Nanobody substitutions at the surface of a STAS domain

A surface that mixes oily side chains with charges and exposed backbone sets a binder two tasks at once: covering the nonpolar parts, and replacing the water stripped from the polar ones. The site here, formed by helices and loops of a STAS domain-containing protein from Planctomycetia, posed that problem for a nanobody (VHH). Binding was never measured, and every structure and outcome below was computed.

Target sequence: MSSDADLTNEFFQVKRHGDVAVIVPSPQVEDLPETLLQPAAELVLAPLKEDPPNQIIVDLSAVSYFGSAFITFLLRCHHLLNSRGSELVLAGVNPNIRELLRITNLEMYWALYDTAAEAISALGSAD

Starting nanobody: EVQLVESGGGVVQPGGSLRLSCAASGSISSLDFKYWYRQAAGIERELIATIIPDGELKYVDSVKGRFTISRDNSENTMYLQMNSLRAEDTGLYYCAAVRFRSRGVFRYWGQGTLVTVSS

Predicted complex (target, then binder):
Amino acid sequence: MSSDADLTNEFFQVKRHGDVAVIVPSPQVEDLPETLLQPAAELVLAPLKEDPPNQIIVDLSAVSYFGSAFITFLLRCHHLLNSRGSELVLAGVNPNIRELLRITNLEMYWALYDTAAEAISALGSAD
Amino acid sequence: EVQLVESGGGVVQPGGSLRLSCAASGSISSLDFKYWYRQAAGIERELIATIIPDGELKYVDSVKGRFTISRDNSENTMYLQMNSLRAEDTGLYYCAAVRFRSRGVFRYWGQGTLVTVSS
């Protein structure tokens, strides 16, 4: 495959569980500048636009902080799902991440779970 | 380090209009989230309008269709256009902003400008 796929693997890992895509950002995204983060994010999002899942979970378990560049990535996921009538789910949300979401008034927009396993289970139960 | 100063408040009759301004001491484009809040006497401060980082605008239901948040980067100013004002819109109006910096999140508040809707 291309070096573009390798770049995605360095910053984001994507796992499919049926109709659910789980995006797992690495800790390197915490300080990644916009000029590097957005191209890497596009490589993740482009396949999801072509073969859309019913749900996206962003698993933040490896992330302790993020800046506005990463917020923009989350908003891109949000808009992809909103065009399909679904909402973005965040998992692995620790107290620092909850505070970031609270300060920015984003905490009410997205479902928050402690783990990706809990998020996946909740989505299966809602069937 | 960022100061926000509101202006444009005043007394207006029901059905009237006001335009509030919020001047930022630094570059307004460097503020990642921009907000208007209001506080009526005896209740908690309420978020009413937001500009999020991608420029999308969000409003609370009670002001949708009547209020418009906007910005002018060249003047380091954001605005709240308030139309069809009602008595329940009376209150102290604040602008606020959030800025992300290296491993920090900073929220800034203005001092407020009073809007009184009275017949």

Residues are numbered sequentially along each chain, without an antibody scheme. All substitutions were in the binder, and each mutant was built from and compared with the running best, initially the starting nanobody.

Phe100→Gln replaced a CDR3 ring that lay against target Phe66, Gly67, Ser68, Ile71 and Thr104. The predicted loss was large. The mutant could not be placed reliably on the target, perhaps because a polar amide was a poor cover for this patch of backbone and nonpolar atoms.

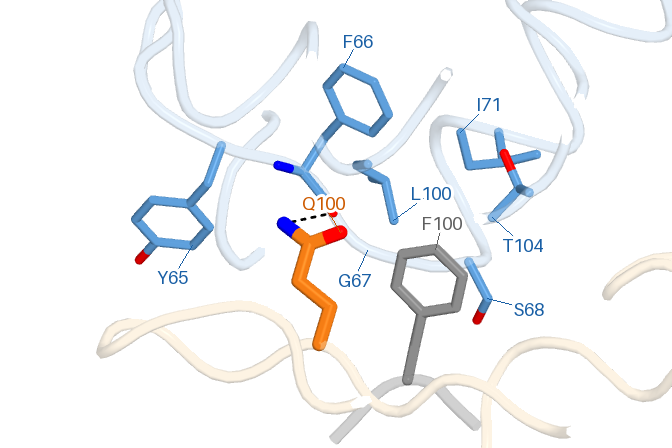
Phe100→Gln near target Phe66, Gly67, Ser68 and Ile71, with the old side chain gray, the new one orange and target residues blue. Here and below, any dashes link polar atoms that lie close in one sampled model; some don't hold up in repeat predictions, and the text doesn't count them.

In CDR1, Tyr35→Asp changed a residue that hydrogen-bonded to the backbone of target Thr104 and rested on Asn105. This was expected to hurt, and no dependable pose emerged. Aspartate probably lacked the reach to stand in for the ring and its hydroxyl.

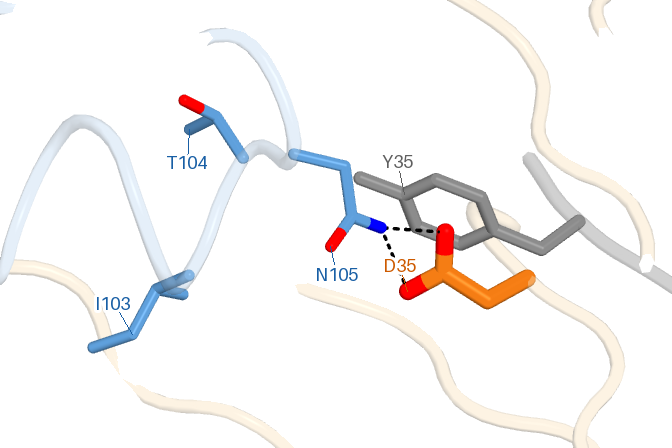
Tyr35→Asp beside target Ile103, Thr104 and Asn105.

Arg103→Tyr exchanged the CDR3 arginine that formed salt bridges with target Glu30 and Asp31 and lay along Tyr65. The result was a predicted loss, with the binding geometry left uncertain. A rigid, neutral ring may have suited this acidic edge less well than a long, flexible cation.

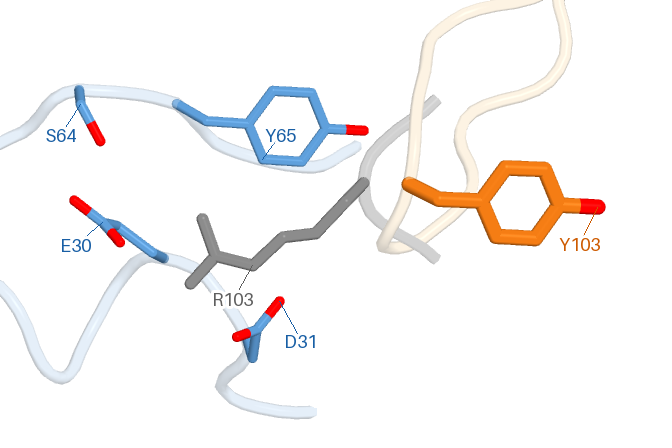
Arg103→Tyr with target Glu30, Asp31 and Tyr65.

Glu56→Asp/Phe100→Glu shortened a CDR2 residue hydrogen-bonded to target His79 and replaced the ring beside target Gly67 and Ile71. Together they were expected to hurt badly, and no convincing complex was found. Burying a carboxylate at binder position 100 was a plausible cause, although the two effects could not be separated.

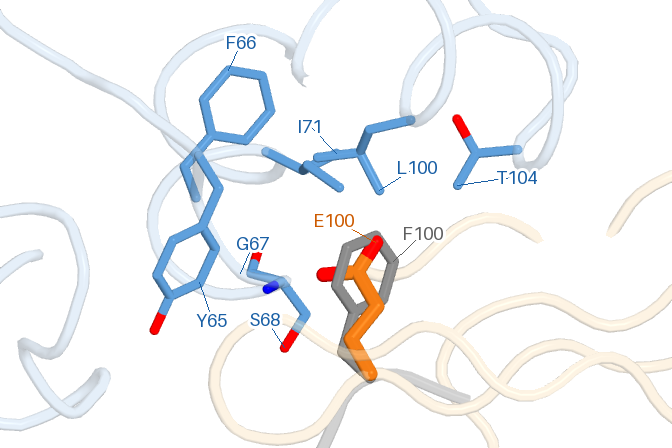
Phe100→Glu among target Phe66, Gly67, Ser68 and Ile71.

Phe33→Tyr added a hydroxyl to the CDR1 ring that nestled against target Ile71, Thr104 and Leu106. A large predicted loss followed, with no trustworthy pose. This mostly nonpolar spot may have offered neither room nor a hydrogen-bond partner for the extra oxygen.

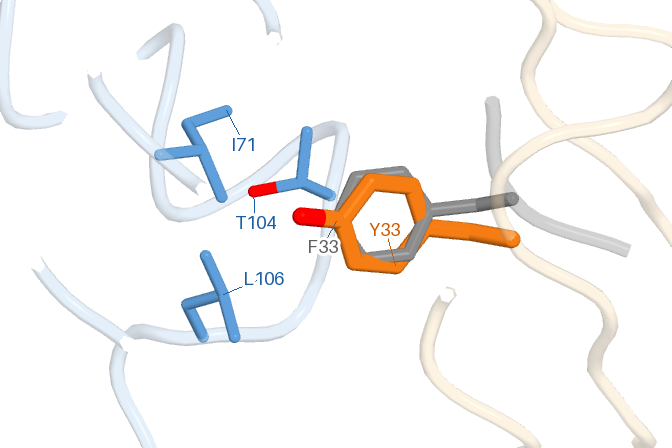
Phe33→Tyr against target Ile71, Thr104 and Leu106.

Tyr35→Thr/Phe100→Trp shrank the residue bonded to the backbone of target Thr104 and enlarged the ring over target Gly67, Ser68 and Ile71. The pair was expected to hurt. Its placement was unclear, so threonine's short reach, tryptophan's bulk or both could have been responsible.

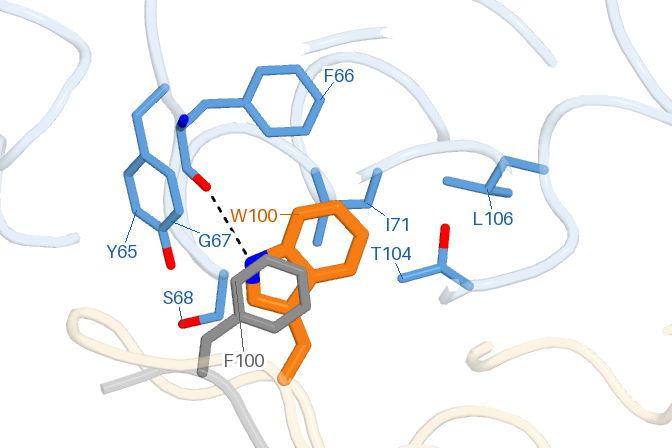
Phe100→Trp near target Gly67, Ser68, Ile71 and Thr104.

Asp32→Thr/Tyr35→Asp altered CDR1 residues that hydrogen-bonded to target Ser68 and the Thr104 backbone, respectively. The predicted loss was severe, and the nanobody had no well-defined position. Tyr35→Asp alone had cost less, which suggested that replacing Asp32 added to the damage.

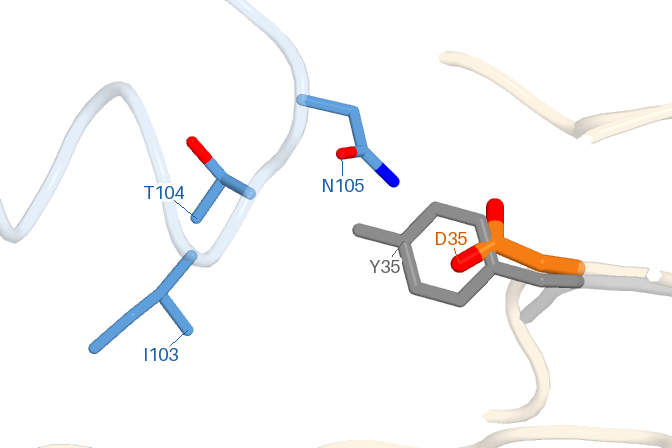
Tyr35→Asp, laid onto the earlier design's pose, with target Ile103, Thr104 and Asn105.

Arg103→Ser put a small, neutral residue in place of the arginine that reached target Glu30, Asp31 and Tyr65. It was expected to hurt greatly. No reliable contacts could be read, but serine presumably supplied neither the charge nor the long side chain that had lain against the target's tyrosine.

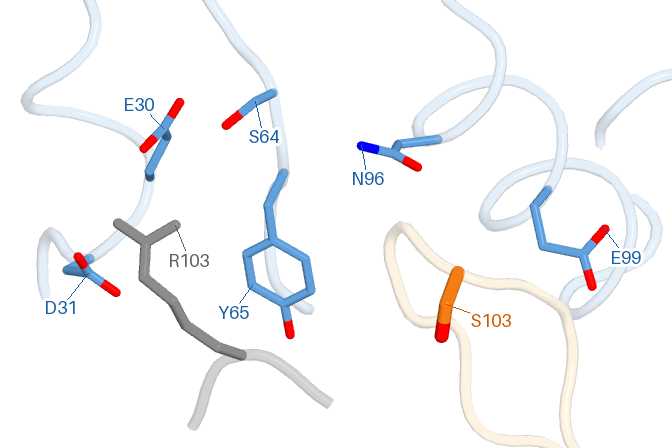
Arg103→Ser, laid onto the earlier design's pose, with target Glu30, Asp31 and Tyr65.

Lys58→Met removed the charge from a CDR2 side chain resting on target Tyr109. This brought a predicted gain, and the mutant became the running best. Methionine kept the contact, while binder Ser102, over in CDR3, gained a backbone hydrogen bond to target Tyr65. Lysine's positive charge may have been unwelcome here, though the local contacts alone did not explain the gain.

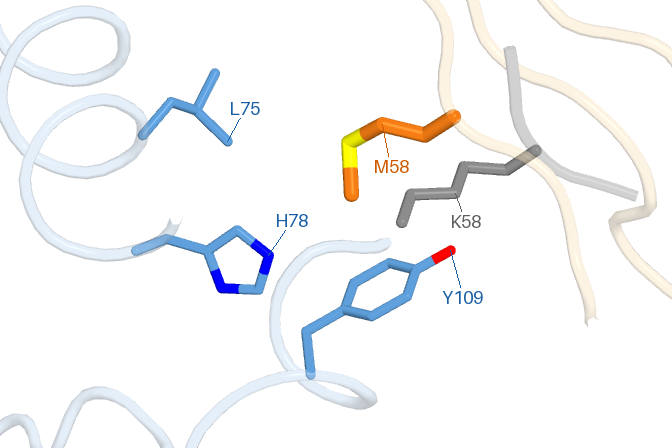
Lys58→Met beside target Leu75, His78 and Tyr109.

With Met58 in place, Pro53→Trp/Phe100→Glu changed a CDR2 proline that only grazed target Thr72 and Leu75, along with the ring covering target Gly67, Ser68, Ile71 and Thr104. The outcome was a large predicted loss, without a credible pose. Glutamate at binder position 100 was again a suspect, but the bulky tryptophan could also have contributed.

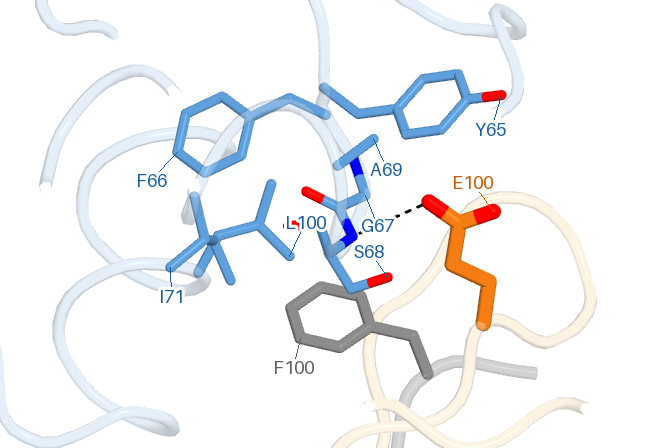
Phe100→Glu with target Phe66, Gly67, Ser68 and Ile71.

Asp32→Gly deleted the side chain that touched and hydrogen-bonded to target Ser68. It was expected to hurt severely, and the arrangement of the complex became doubtful. Losing the bond may have mattered, as may the freedom that glycine gives a loop.

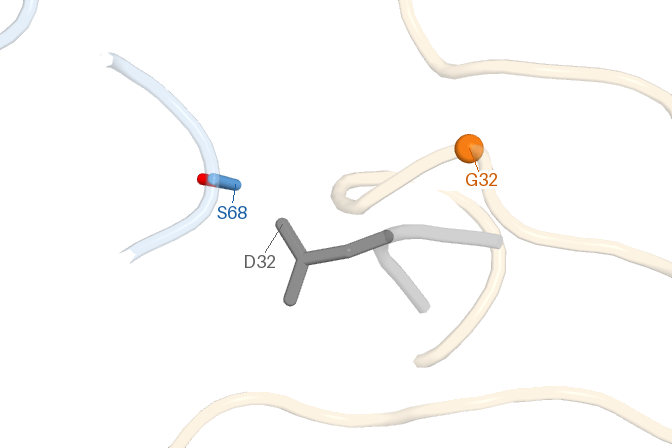
Asp32→Gly next to target Ser68.

Met58→Glu/Ser102→Gly replaced the methionine on target Tyr109 and the serine whose backbone bonded to target Tyr65. The combination was expected to help, and both substitutions were carried forward. Glu58 only brushed target His79 and Tyr109, Gly102 kept the backbone bond, and binder Tyr35 gained a hydrogen bond to target Asn105. Glutamate fitted the idea that position 58 did better without a positive charge, and glycine may have eased the CDR3 turn, but neither could be credited alone.

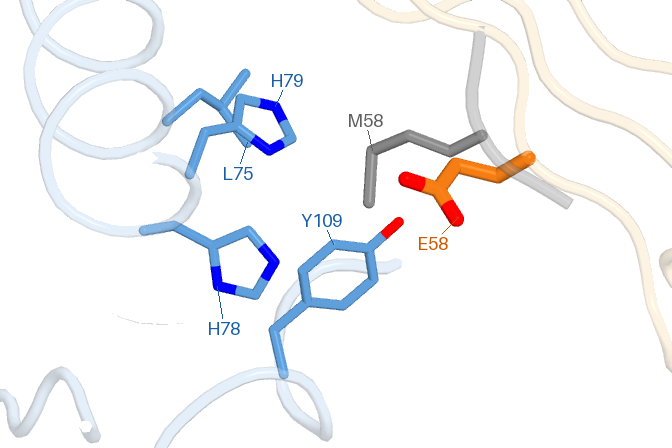
Met58→Glu near target Leu75, His78, His79 and Tyr109.

Ile52→Phe enlarged a CDR2 side chain that sat against target Leu75. A predicted gain made this mutant the running best. The ring touched both Leu75 and Tyr109 of the target, and binder Glu58 now lay against that tyrosine and hydrogen-bonded to it. The broader packing and new bond apparently outweighed the loss of the bond between binder Glu56 and target His79.

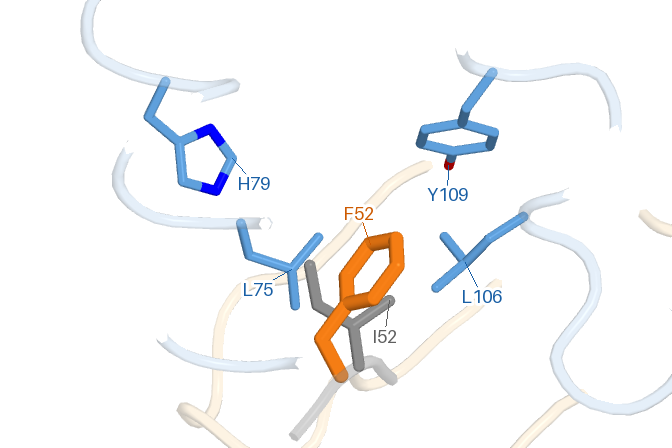
Ile52→Phe among target Leu75, His79, Leu106 and Tyr109.

Val98→Ile/Arg107→Ala changed two CDR3 residues that touched target Ile103; the arginine also hydrogen-bonded to target Asn105 and to the backbone of Arg102 and Ile103. This mutant was expected to hurt. Ile98 made only glancing contact with target Ile103 and Thr104, Ala107 had no lasting partner, and binder Glu58 lost its bond to target Tyr109. Removing arginine's hydrogen-bond donors was a likely cost, though a poorer fit of isoleucine could not be excluded.

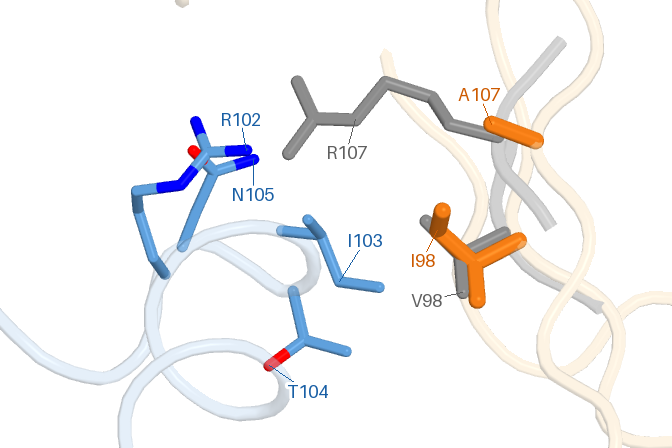
Val98→Ile/Arg107→Ala along target Arg102, Ile103, Thr104 and Asn105.

Phe100→Thr put a small polar residue where the ring now met target Gly67, Ser68, Ile71, Leu100 and Thr104. It produced a large predicted loss. Threonine hydrogen-bonded to the backbone of target Ser68, and binder Arg103 lost its salt bridge to target Glu30. The new bond seemed a poor exchange for nonpolar bulk.

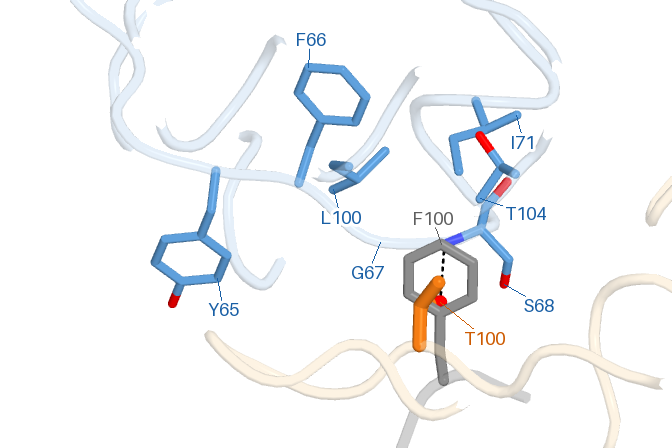
Phe100→Thr with target Gly67, Ser68, Ile71, Leu100 and Thr104.

Arg103→Ile swapped the partner of target Glu30, Asp31 and Tyr65 for a branched hydrocarbon. That was expected to hurt. The isoleucine still leaned on target Tyr65 but could form no salt bridges, and binder Asp54 gained a hydrogen bond to target His79. Nonpolar contact alone apparently did not replace what arginine offered.

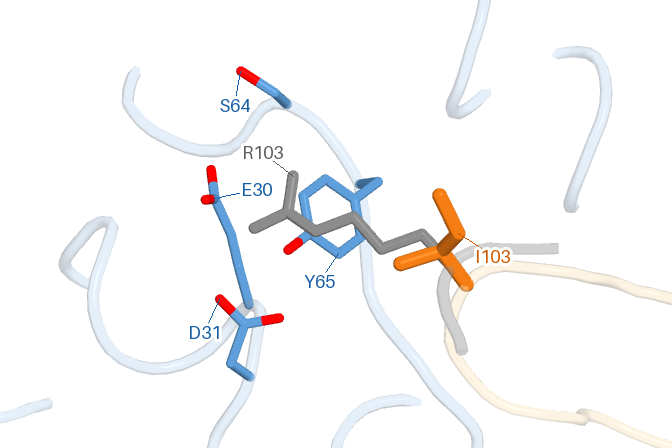
Arg103→Ile beside target Glu30, Asp31 and Tyr65.

Phe100→Ile set an aliphatic side chain in place of the ring on target Gly67, Ser68, Ile71, Leu100 and Thor104. Predicted binding was about unchanged, and the running best kept phenylalanine. Isoleucine packed only against target Gly67, and binder Arg103 lost its salt bridges to target Glu30 and Asp31, so the contacts did not explain the tolerance. Set beside glutamine and threonine, the result suggested that hydrophobicity mattered more here than aromaticity. It also cautioned against attributing the value of Arg103 wholly to its salt bridges.

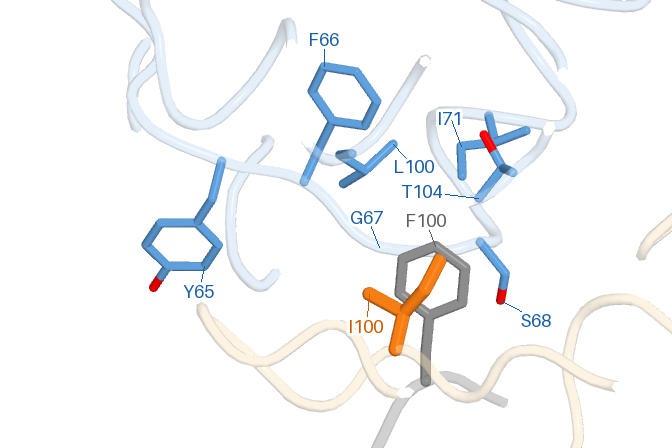
Phe100→Ile near target Gly67, Ser68, Ile71, Leu100 and Thr104.

Arg103→Gly/Gly104→Tyr removed the side chain facing target Glu30, Asp31 and Tyr65 and added a ring where glycine had lightly touched Tyr65. The two gave a predicted loss. Gly103 skimmed target Tyr65, and Tyr104 found no stable contact. Binder Phe100 traded target Ser68 for Phe66, binder Tyr35 stopped packing against target Asn105, and binder Glu58 lost its bond to target Tyr109. Either substitution may have reshaped CDR3 and disturbed the wider interface.

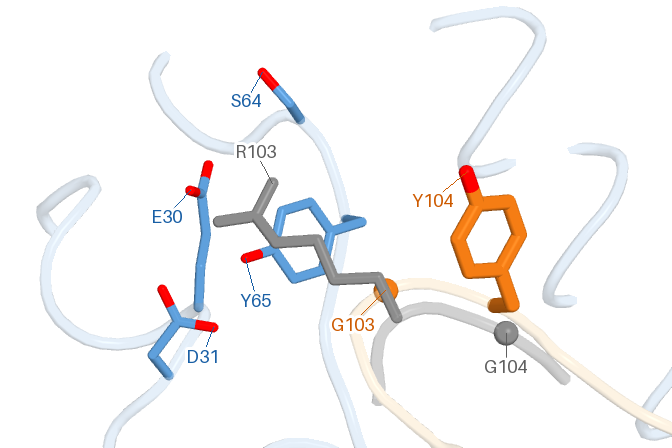
Arg103→Gly/Gly104→Tyr with target Glu30, Asp31, Ser64 and Tyr65.

The best design overall carried Ile52→Phe/Lys58→Glu/Ser102→Gly relative to the start. Its predicted gain over the starting nanobody was large, although its interface was modelled with only moderate confidence.

Final nanobody: EVQLVESGGGVVQPGGSLRLSCAASGSISSLDFKYWYRQAAGIERELIATIFPDGELEYVDSVKGRFTISRDNSENTMYLQMNSLRAEDTGLYYCAAVRFRGRGVFRYWGQGTLVTVSS

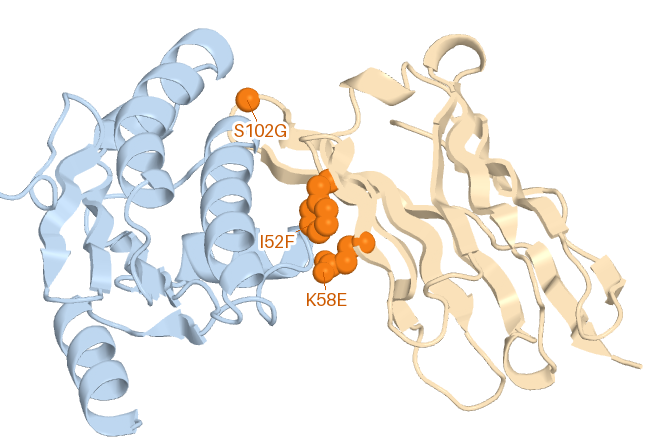
The whole final complex, with the target pale blue, the binder pale orange and the side chains that differ from the start as orange spheres.

For this target, the predictions favored a nonpolar core in the binder: phenylalanine at 33 against target Ile71 and Leu106, and phenylalanine or isoleucine at 100 over target Gly67. In CDR2 they favored phenylalanine at 52, spanning target Leu75 and Tyr109, and no positive charge at 58, where glutamate, introduced together with Gly102, came to hydrogen-bond to that tyrosine.

Around the core they favored keeping the binder's polar partners: Asp32 for target Ser68, Tyr35 for target Thr104 and Asn105, and Arg103 for target Tyr65 and the neighboring acids. Binder Arg107, bonded to the target's backbone, probably belonged with them, though it was only changed as part of a pair. The changes they disfavored were a hydroxyl on the ring at 33, polar or acidic residues at 100, shorter side chains at 32 or 35, and every tested replacement of the arginine at 103.